The site on this TOBE domain-containing protein poses a mixed chemical problem. An exposed strand edge offers backbone hydrogen bonds, hydrophobic side chains lie on either side of it, and charged groups sit nearby. A binder has to cover the nonpolar surface without stranding polar groups away from water. All structures and binding effects described here are computed, and none is measured.

Target sequence: MYVTHDQAEVMSLSDRIAVFMHGRLQQVGTPTEIYETPATPEVAGFIGRCNLLEGRVDSTEGETVQVELAKTGQRLRVAGVCSAGSSATVGLRSERITLTDRADAPHDGAVNVLRARIEQCSYTGARFEYELSVGGLRVHAESPVRHTDGEINLIIRPDDCLLFPAQV

The starting design is an 81-residue minibinder: NDEELEEDNRELLALIRRLARLLERYDEDDVHVGFFYREDDDDEPYAALIVLRKDESRYPKEIREALRRIERAIRRIPRRR

Predicted starting complex, target first:
Amino acid sequence: MYVTHDQAEVMSLSDRIAVFMHGRLQQVGTPTEIYETPATPEVAGFIGRCNLLEGRVDSTEGETVQVELAKTGQRLRVAGVCSAGSSATVGLRSERITLTDRADAPHDGAVNVLRARIEQCSYTGARFEYELSVGGLRVHAESPVRHTDGEINLIIRPDDCLLFPAQV
Amino acid sequence: NDEELEEDNRELLALIRRLARLLERYDEDDVHVGFFYREDDDDEPYAALIVLRKDESRYPKEIREALRRIERAIRRIPRRR
Repeated sequence: MYVTHDQAEVMSLSDRIAVFMHGRLQQVGTPTEIYETPATPEVAGFIGRCNLLEGRVDSTEGETVQVELAKTGQRLRVAGVCSAGSSATVGLRSERITLTDRADAPHDGAVNVLRARIEQCSYTGARFEYELSVGGLRVHAESPVRHTDGEINLIIRPDDCLLFPAQV
Repeated sequence: NDEELEEDNRELLALIRRLARLLERYDEDDVHVGFFYREDDDDEPYAALIVLRKDESRYPKEIREALRRIERAIRRIPRRR
């Protein structure tokens, strides 16, 4: 059978999956490995919903890096290892972004907090999907609850970010 | 070397396309290969997801051989991790 599209069905039925994109084998692994540790930004963007944000590594501290996003100048702390000065892509899975109407929690450096404006909200029967603007950058996020229109904060843990250093 | 890597990927792509044609001919429900096309080009897939099952005994012989060739081709391509 020649089956086109519907990544969720393929992922749910498979023991192992080979992902071939752009004329090359990208990754082979279990569905969990492909989803949780995609080998490339292309795999991350293709499987599931993932925001891919271009940036540059400003600094490193242990097993985290600070990435300055190219389009906005905003900075994110991201788990991973990458040389300062390197270009990198940061992946943010839509379901791993936490939305809050207020940034009430103290900012002790444990999480990233970004201010956003809600551009669209869609109900999918299981969750709300939001199109957001973060300094003009489009970001998609999911929430189990409806939030008040207008401005909202995004809470993003460094460990929930994917880091893809640029290939030379 | 880079020439060998490119050749291995081209062979893999050819095997993937052969599998797609076989799946179409056999109308096989149990073998899932997902091909994904851009809206303006349904002749050339931009991505493929190939299911690699542990047990292939239920597939027609041609499908089993195609999957085994794909598995061998995959093994020739080094991965970074």

In the starting model, the binder's second strand pairs with the target strand running from Arg16 toward His22. Its first helix lies across target Phe20 and Leu25, and its first strand reaches target Tyr2 and Phe46. Each trial mutates the binder and is compared with the current lead, initially this design.

## Trial 1

E28N, F36E, I50R and R80E are introduced together. Binder Phe36 rests against target His5, Gln7 and Phe46, while Ile50 contacts target Ala18 and pairs with its backbone. Loop residues Glu28 and Arg80 have no lasting contacts.

The variant ranks far lower and cannot be placed reliably on the target. Charges at two hydrophobic contact positions are a plausible cause, although the mutations are not separated here.

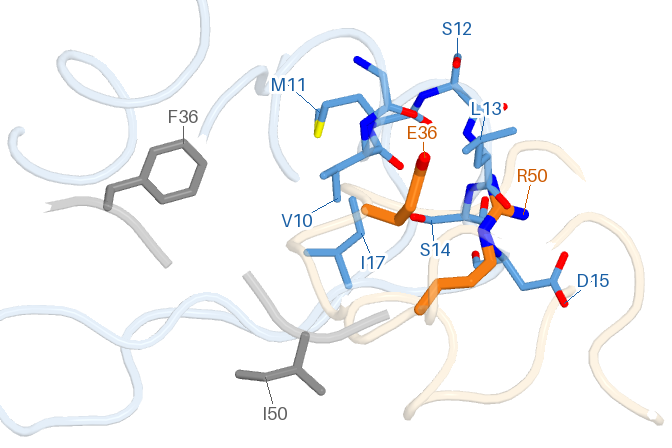
F36E and I50R laid onto the earlier pose, with old side chains gray, new ones orange and target residues, including Val10, Leu13 and Ile17, blue. Here and below, any dashes link polar atoms that lie close in one sampled model; the text follows the consensus of the predictions, so the two can differ.

## Trial 2

This trial combines E24L and R53Y. Binder Glu24, in the first helix, grazes target Tyr2, and loop residue Arg53 hydrogen-bonds to the backbone of target Leu13.

Predicted affinity decreases sharply, and no dependable pose emerges. Tyrosine may be unable to replace arginine's flexible hydrogen-bond donor, but E24L could also contribute.

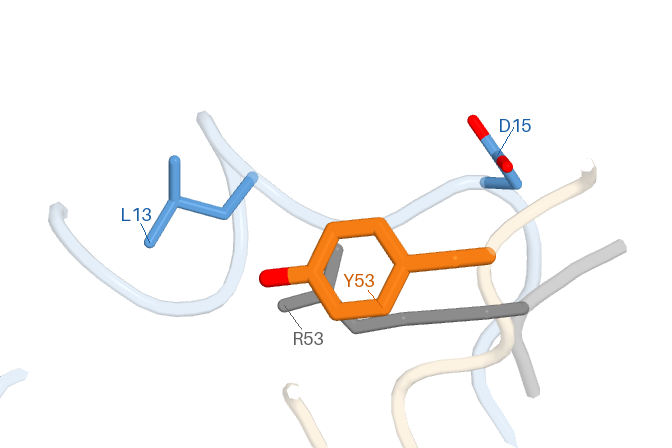
R53Y with target Leu13 and Asp15.

## Trial 3

The mutations are N9Y, D27M, L52V and I74Y. Binder Asn9 lies against target Arg24 and hydrogen-bonds to the Leu25 backbone. Binder Leu52 contacts and pairs with target Arg16, Ile74 in the second helix touches target Leu25, and Asp27 has no steady partner.

The variant is predicted to bind much worse, with an uncertain placement. Either tyrosine might crowd the surface around target Leu25, though no single mutation can be blamed.

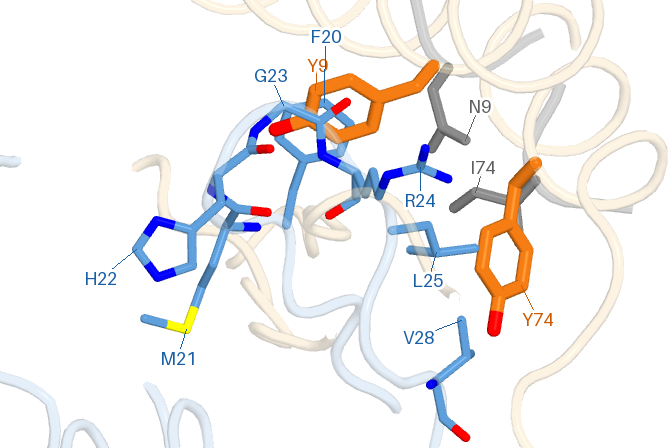
N9Y and I74Y laid onto the earlier pose, near target Phe20, Arg24, Leu25 and Val28.

## Trial 4

H32K alters a first-strand histidine that sits against target Leu13.

The ranking is essentially unchanged, and the starting design remains the current lead. Binder Lys32 keeps the Leu13 contact and adds a salt bridge to target Glu9. Such a bridge may only repay the cost of taking its charges out of water.

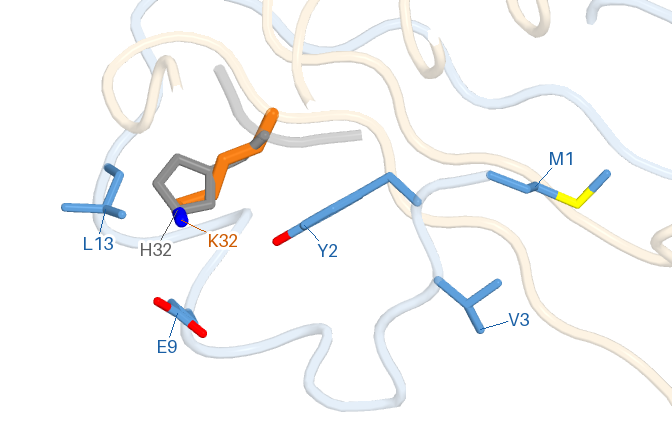
H32K with target residues including Glu9 and Leu13.

## Trial 5

I74V removes one methylene group from the binder side chain that touches target Leu25.

The modelled interaction gets much weaker, and the pose becomes unreliable. Since the tyrosine variant also fares poorly, this position may need isoleucine's particular size and shape, either to meet the target or to support the binder's fold.

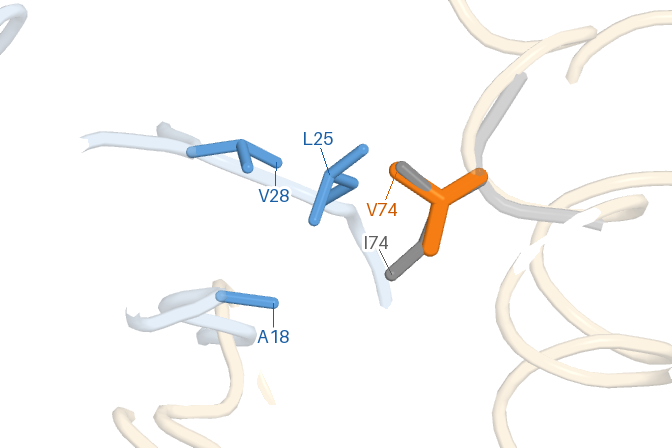
I74V laid onto the earlier pose, with target Ala18, Leu25 and Val28.

## Trial 6

E28W is paired with H32M. Binder Glu28 has no persistent contact, while His32 lies on target Leu13.

The variant ranks lower. It adopts a different pose, in which binder Met32 meets target Met21 and Phe46 and Trp28 brushes target His22. The added hydrophobic surface may favor an alternative placement without improving the fit.

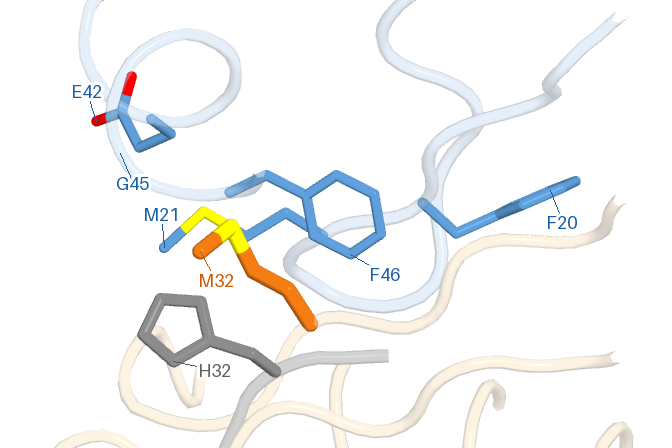
H32M, with the old binder laid onto the new pose, near target Phe20, Met21 and Phe46.

## Trial 7

E6T, E24A, E28D and K54I are made together. Binder Glu6 forms a salt bridge with target Arg24, and loop residue Lys54 contacts target Asp15, also hydrogen-bonding to it through the backbone. Binder Glu24 only skims target Tyr2, and Glu28 has no stable partner.

The set is predicted to destabilize the complex severely, leaving no trustworthy pose. Removing complementary charges at both ends of the interface is one possible explanation.

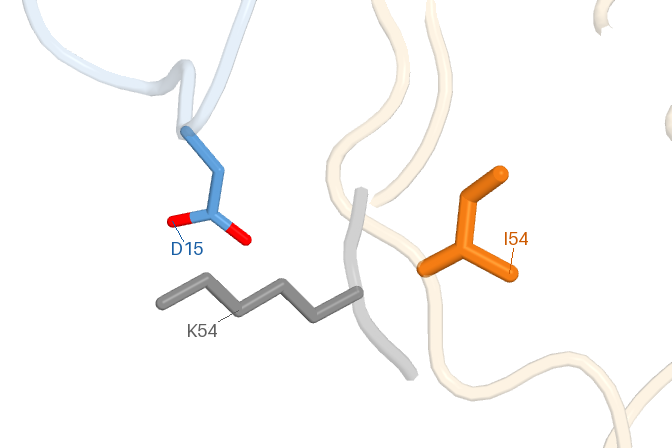
K54I laid onto the earlier pose, beside target Asp15.

## Trial 8

Y37F and A47K change a loop residue in slight contact with target Tyr2 and Thr4, and a second-strand alanine nestled against target Met21 and Phe46.

Predicted affinity decreases steeply, and the binder has no well-defined placement. A long, charged lysine probably suits that nonpolar spot poorly, although the loss of the tyrosine hydroxyl is not tested separately.

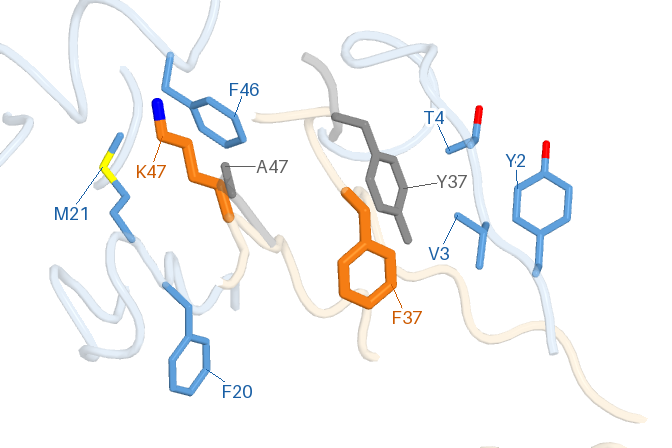
A47K and Y37F with target Tyr2, Thr4, Met21 and Phe46 among the residues drawn.

## Trial 9

F35L replaces a first-strand phenylalanine that lies against target Tyr2 and forms a backbone hydrogen bond with target Val3.

The variant ranks higher and becomes the current lead. Binder Leu35 loses both interactions and only lightly touches target Val3 and Thr4, so the contacts do not explain the gain.

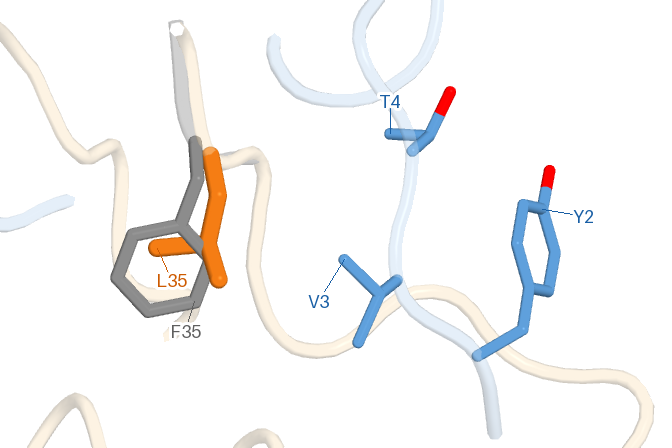
F35L with target Tyr2, Val3 and Thr4.

## Trial 10

This trial introduces H32K, G34Y, V51G and E56T. In the current lead, binder Val51 touches target Ser14, whereas His32, Gly34 and Glu56 make no consistent contact.

The modelled interaction gets stronger, and all four mutations are carried forward. Binder Tyr34 lies against target His5 and Val10 and hydrogen-bonds to target Glu9, which also forms a salt bridge with binder Lys32. Binder Gly51 makes only glancing contacts, and Thr56 makes no steady ones. Target Asp15 gains a backbone hydrogen bond with binder Leu52 and a salt bridge with binder Arg53, while binder Tyr46 loses contact with target Phe46.

Tyrosine plausibly fills empty space against the target helix, and glycine may let the strand end settle. Neither is isolated, and H32K alone was neutral in the starting design.

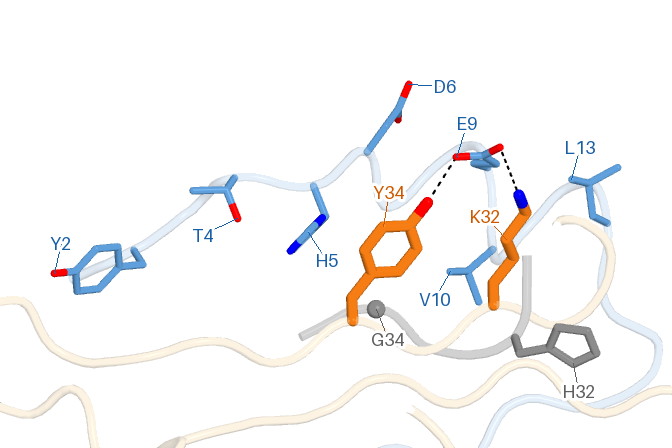
G34Y and H32K with target residues including His5, Glu9, Val10 and Leu13.

## Trial 11

F36E is now made alone, replacing a binder ring that contacts target His5 and Phe46.

The mutation is predicted to destabilize the complex greatly. Binder Glu36 still touches target Phe46 but not His5. Binder Tyr34 trades target Val10 for Gln7 and Phe46, and both it and Lys32 lose their bonds to target Glu9. Binder Leu49 gains target Ile17. A carboxylate is probably a poor partner for the aromatic ring, and the disturbance appears to spread along the binder strand.

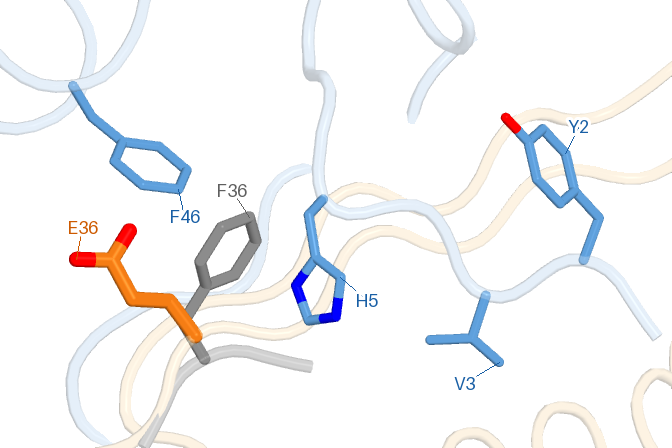
F36E with target Tyr2, Val3, His5 and Phe46.

## Trial 12

The mutations are F36M, L49F, L52M and K54R. Binder Phe36 touches target His5 and Phe46, and Leu49 sits among target Gln7, Val19, Phe46 and Ile47. Binder Leu52 pairs with the target Asp15 and Arg16 backbone and leans on Arg16, while Lys54 engages Asp15.

This variant ranks far lower. Binder Phe49 additionally reaches target Val10 and Ile17, Met36 exchanges target His5 for Met1, and Arg54 behaves like the lysine. Binder Met52 keeps its backbone bonds but loses the side-chain contact. As in trial 11, binder Tyr34 leaves target Glu9 and Val10 for Gln7. Both variants lack Phe36, which suggests that this ring helps position the tyrosine, although crowding by Phe49 is also possible.

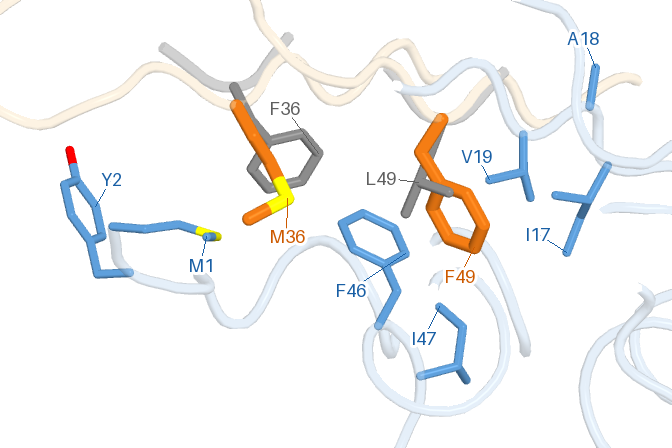
L49F and F36M with target residues including Met1, Ile17, Val19, Phe46 and Ile47.

## Trial 13

I50V is combined with R75E. Binder Ile50 contacts target Ala18 through both side chain and backbone, and Arg75, in the second helix, has no regular target contact.

Predicted affinity increases, making this the current lead. Binder Val50 retains only the backbone bond, Glu75 has no steady partner, and binder Asn9 gains contact with target Phe20. Valine favors strands and its smaller size may let the first helix settle, but an indirect effect of the charge reversal cannot be excluded.

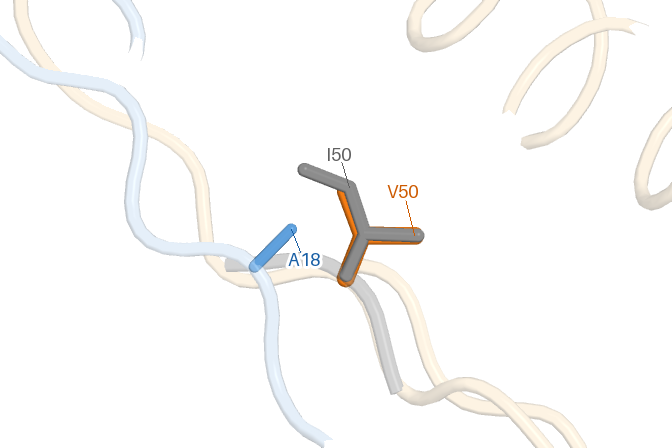
I50V beside target Ala18.

## Trial 14

L5F, L52I, E71A and R81I are applied together. Binder Leu52 pairs with target Asp15 and Arg16 and rests on the arginine, which also forms a salt bridge with binder Glu71. Binder Leu5 brushes target Arg24, and Arg81 has no lasting contact.

The variant is predicted to bind far worse, and its pose is unresolved. Changing both partners of target Arg16 may be responsible, though the other mutations could matter.

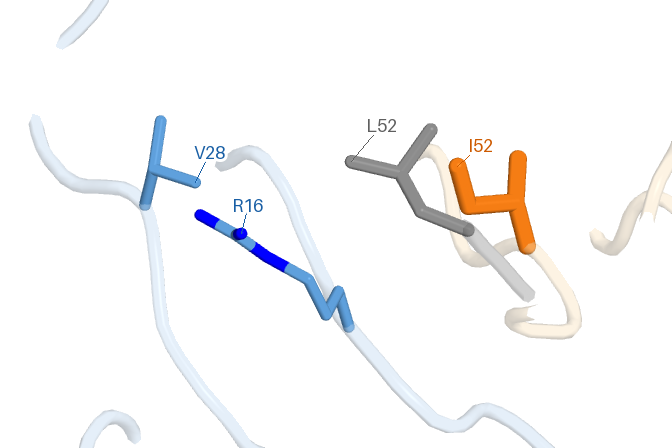
L52I with target Arg16 and Val28.

## Trial 15

L12Q and F36L alter a first-helix leucine lying against target Phe20 and Leu25, and the binder ring that meets target Phe46.

The modelled interaction gets markedly weaker, with no credible placement. A polar amide on a hydrophobic patch and the loss of an aromatic contact are both reasonable causes.

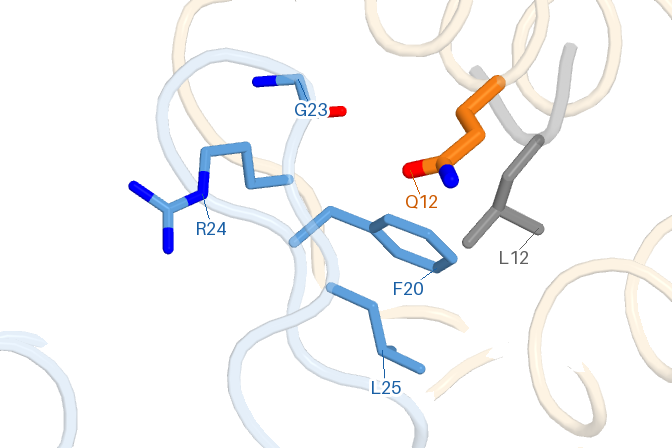
L12Q with target Phe20, Gly23, Arg24 and Leu25.

## What the target favors

The best design is the lead from trial 13, carrying H32K, G34Y, F35L, I50V, V51G, E56T and R75E. It ranks far higher than the starting design, and its interface is predicted with confidence.

Final sequence: NDEELEEDNRELLALIRRLARLLERYDEDDVKVYLFYREDDDDEPYAALVGLRKDTSRYPKEIREALRRIERAIERIPRRR

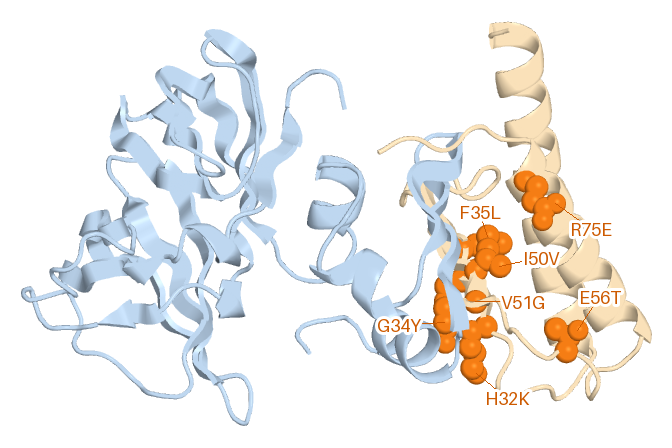
The final complex, with the target pale blue, the binder pale orange and side chains that differ from the start as orange spheres.

The predictions favor a binder whose residues 46, 48, 50 and 52 pair with the target backbone from His22 to Asp15. Compact nonpolar side chains suit this strand, with Ala47 against target Met21 and Phe46, Leu49 against target Val19, Phe46 and Ile47, and valine at 50. Binder Leu12, Leu13, Ile16, Ile74 and Ile77 cover the patch formed by target Phe20 and Leu25. Binder Phe36 supplies a ring for target Phe46, and Tyr34 offers a ring to target Val10 and a hydrogen bond to Glu9.

Polar partners complete the rim: binder Asn9 with the target Leu25 backbone, Lys32 with target Glu9, Arg53 and Lys54 with target Asp15, and Glu71 with target Arg16.

The clearest things to avoid are glutamate at binder position 36 and valine at 74, each costly on its own in the models. Charge at 47 or 50, a polar residue at 12 and replacement of Leu52 are also suspect, though seen only in combinations. Extra contacts or an added salt bridge do not by themselves improve predicted binding.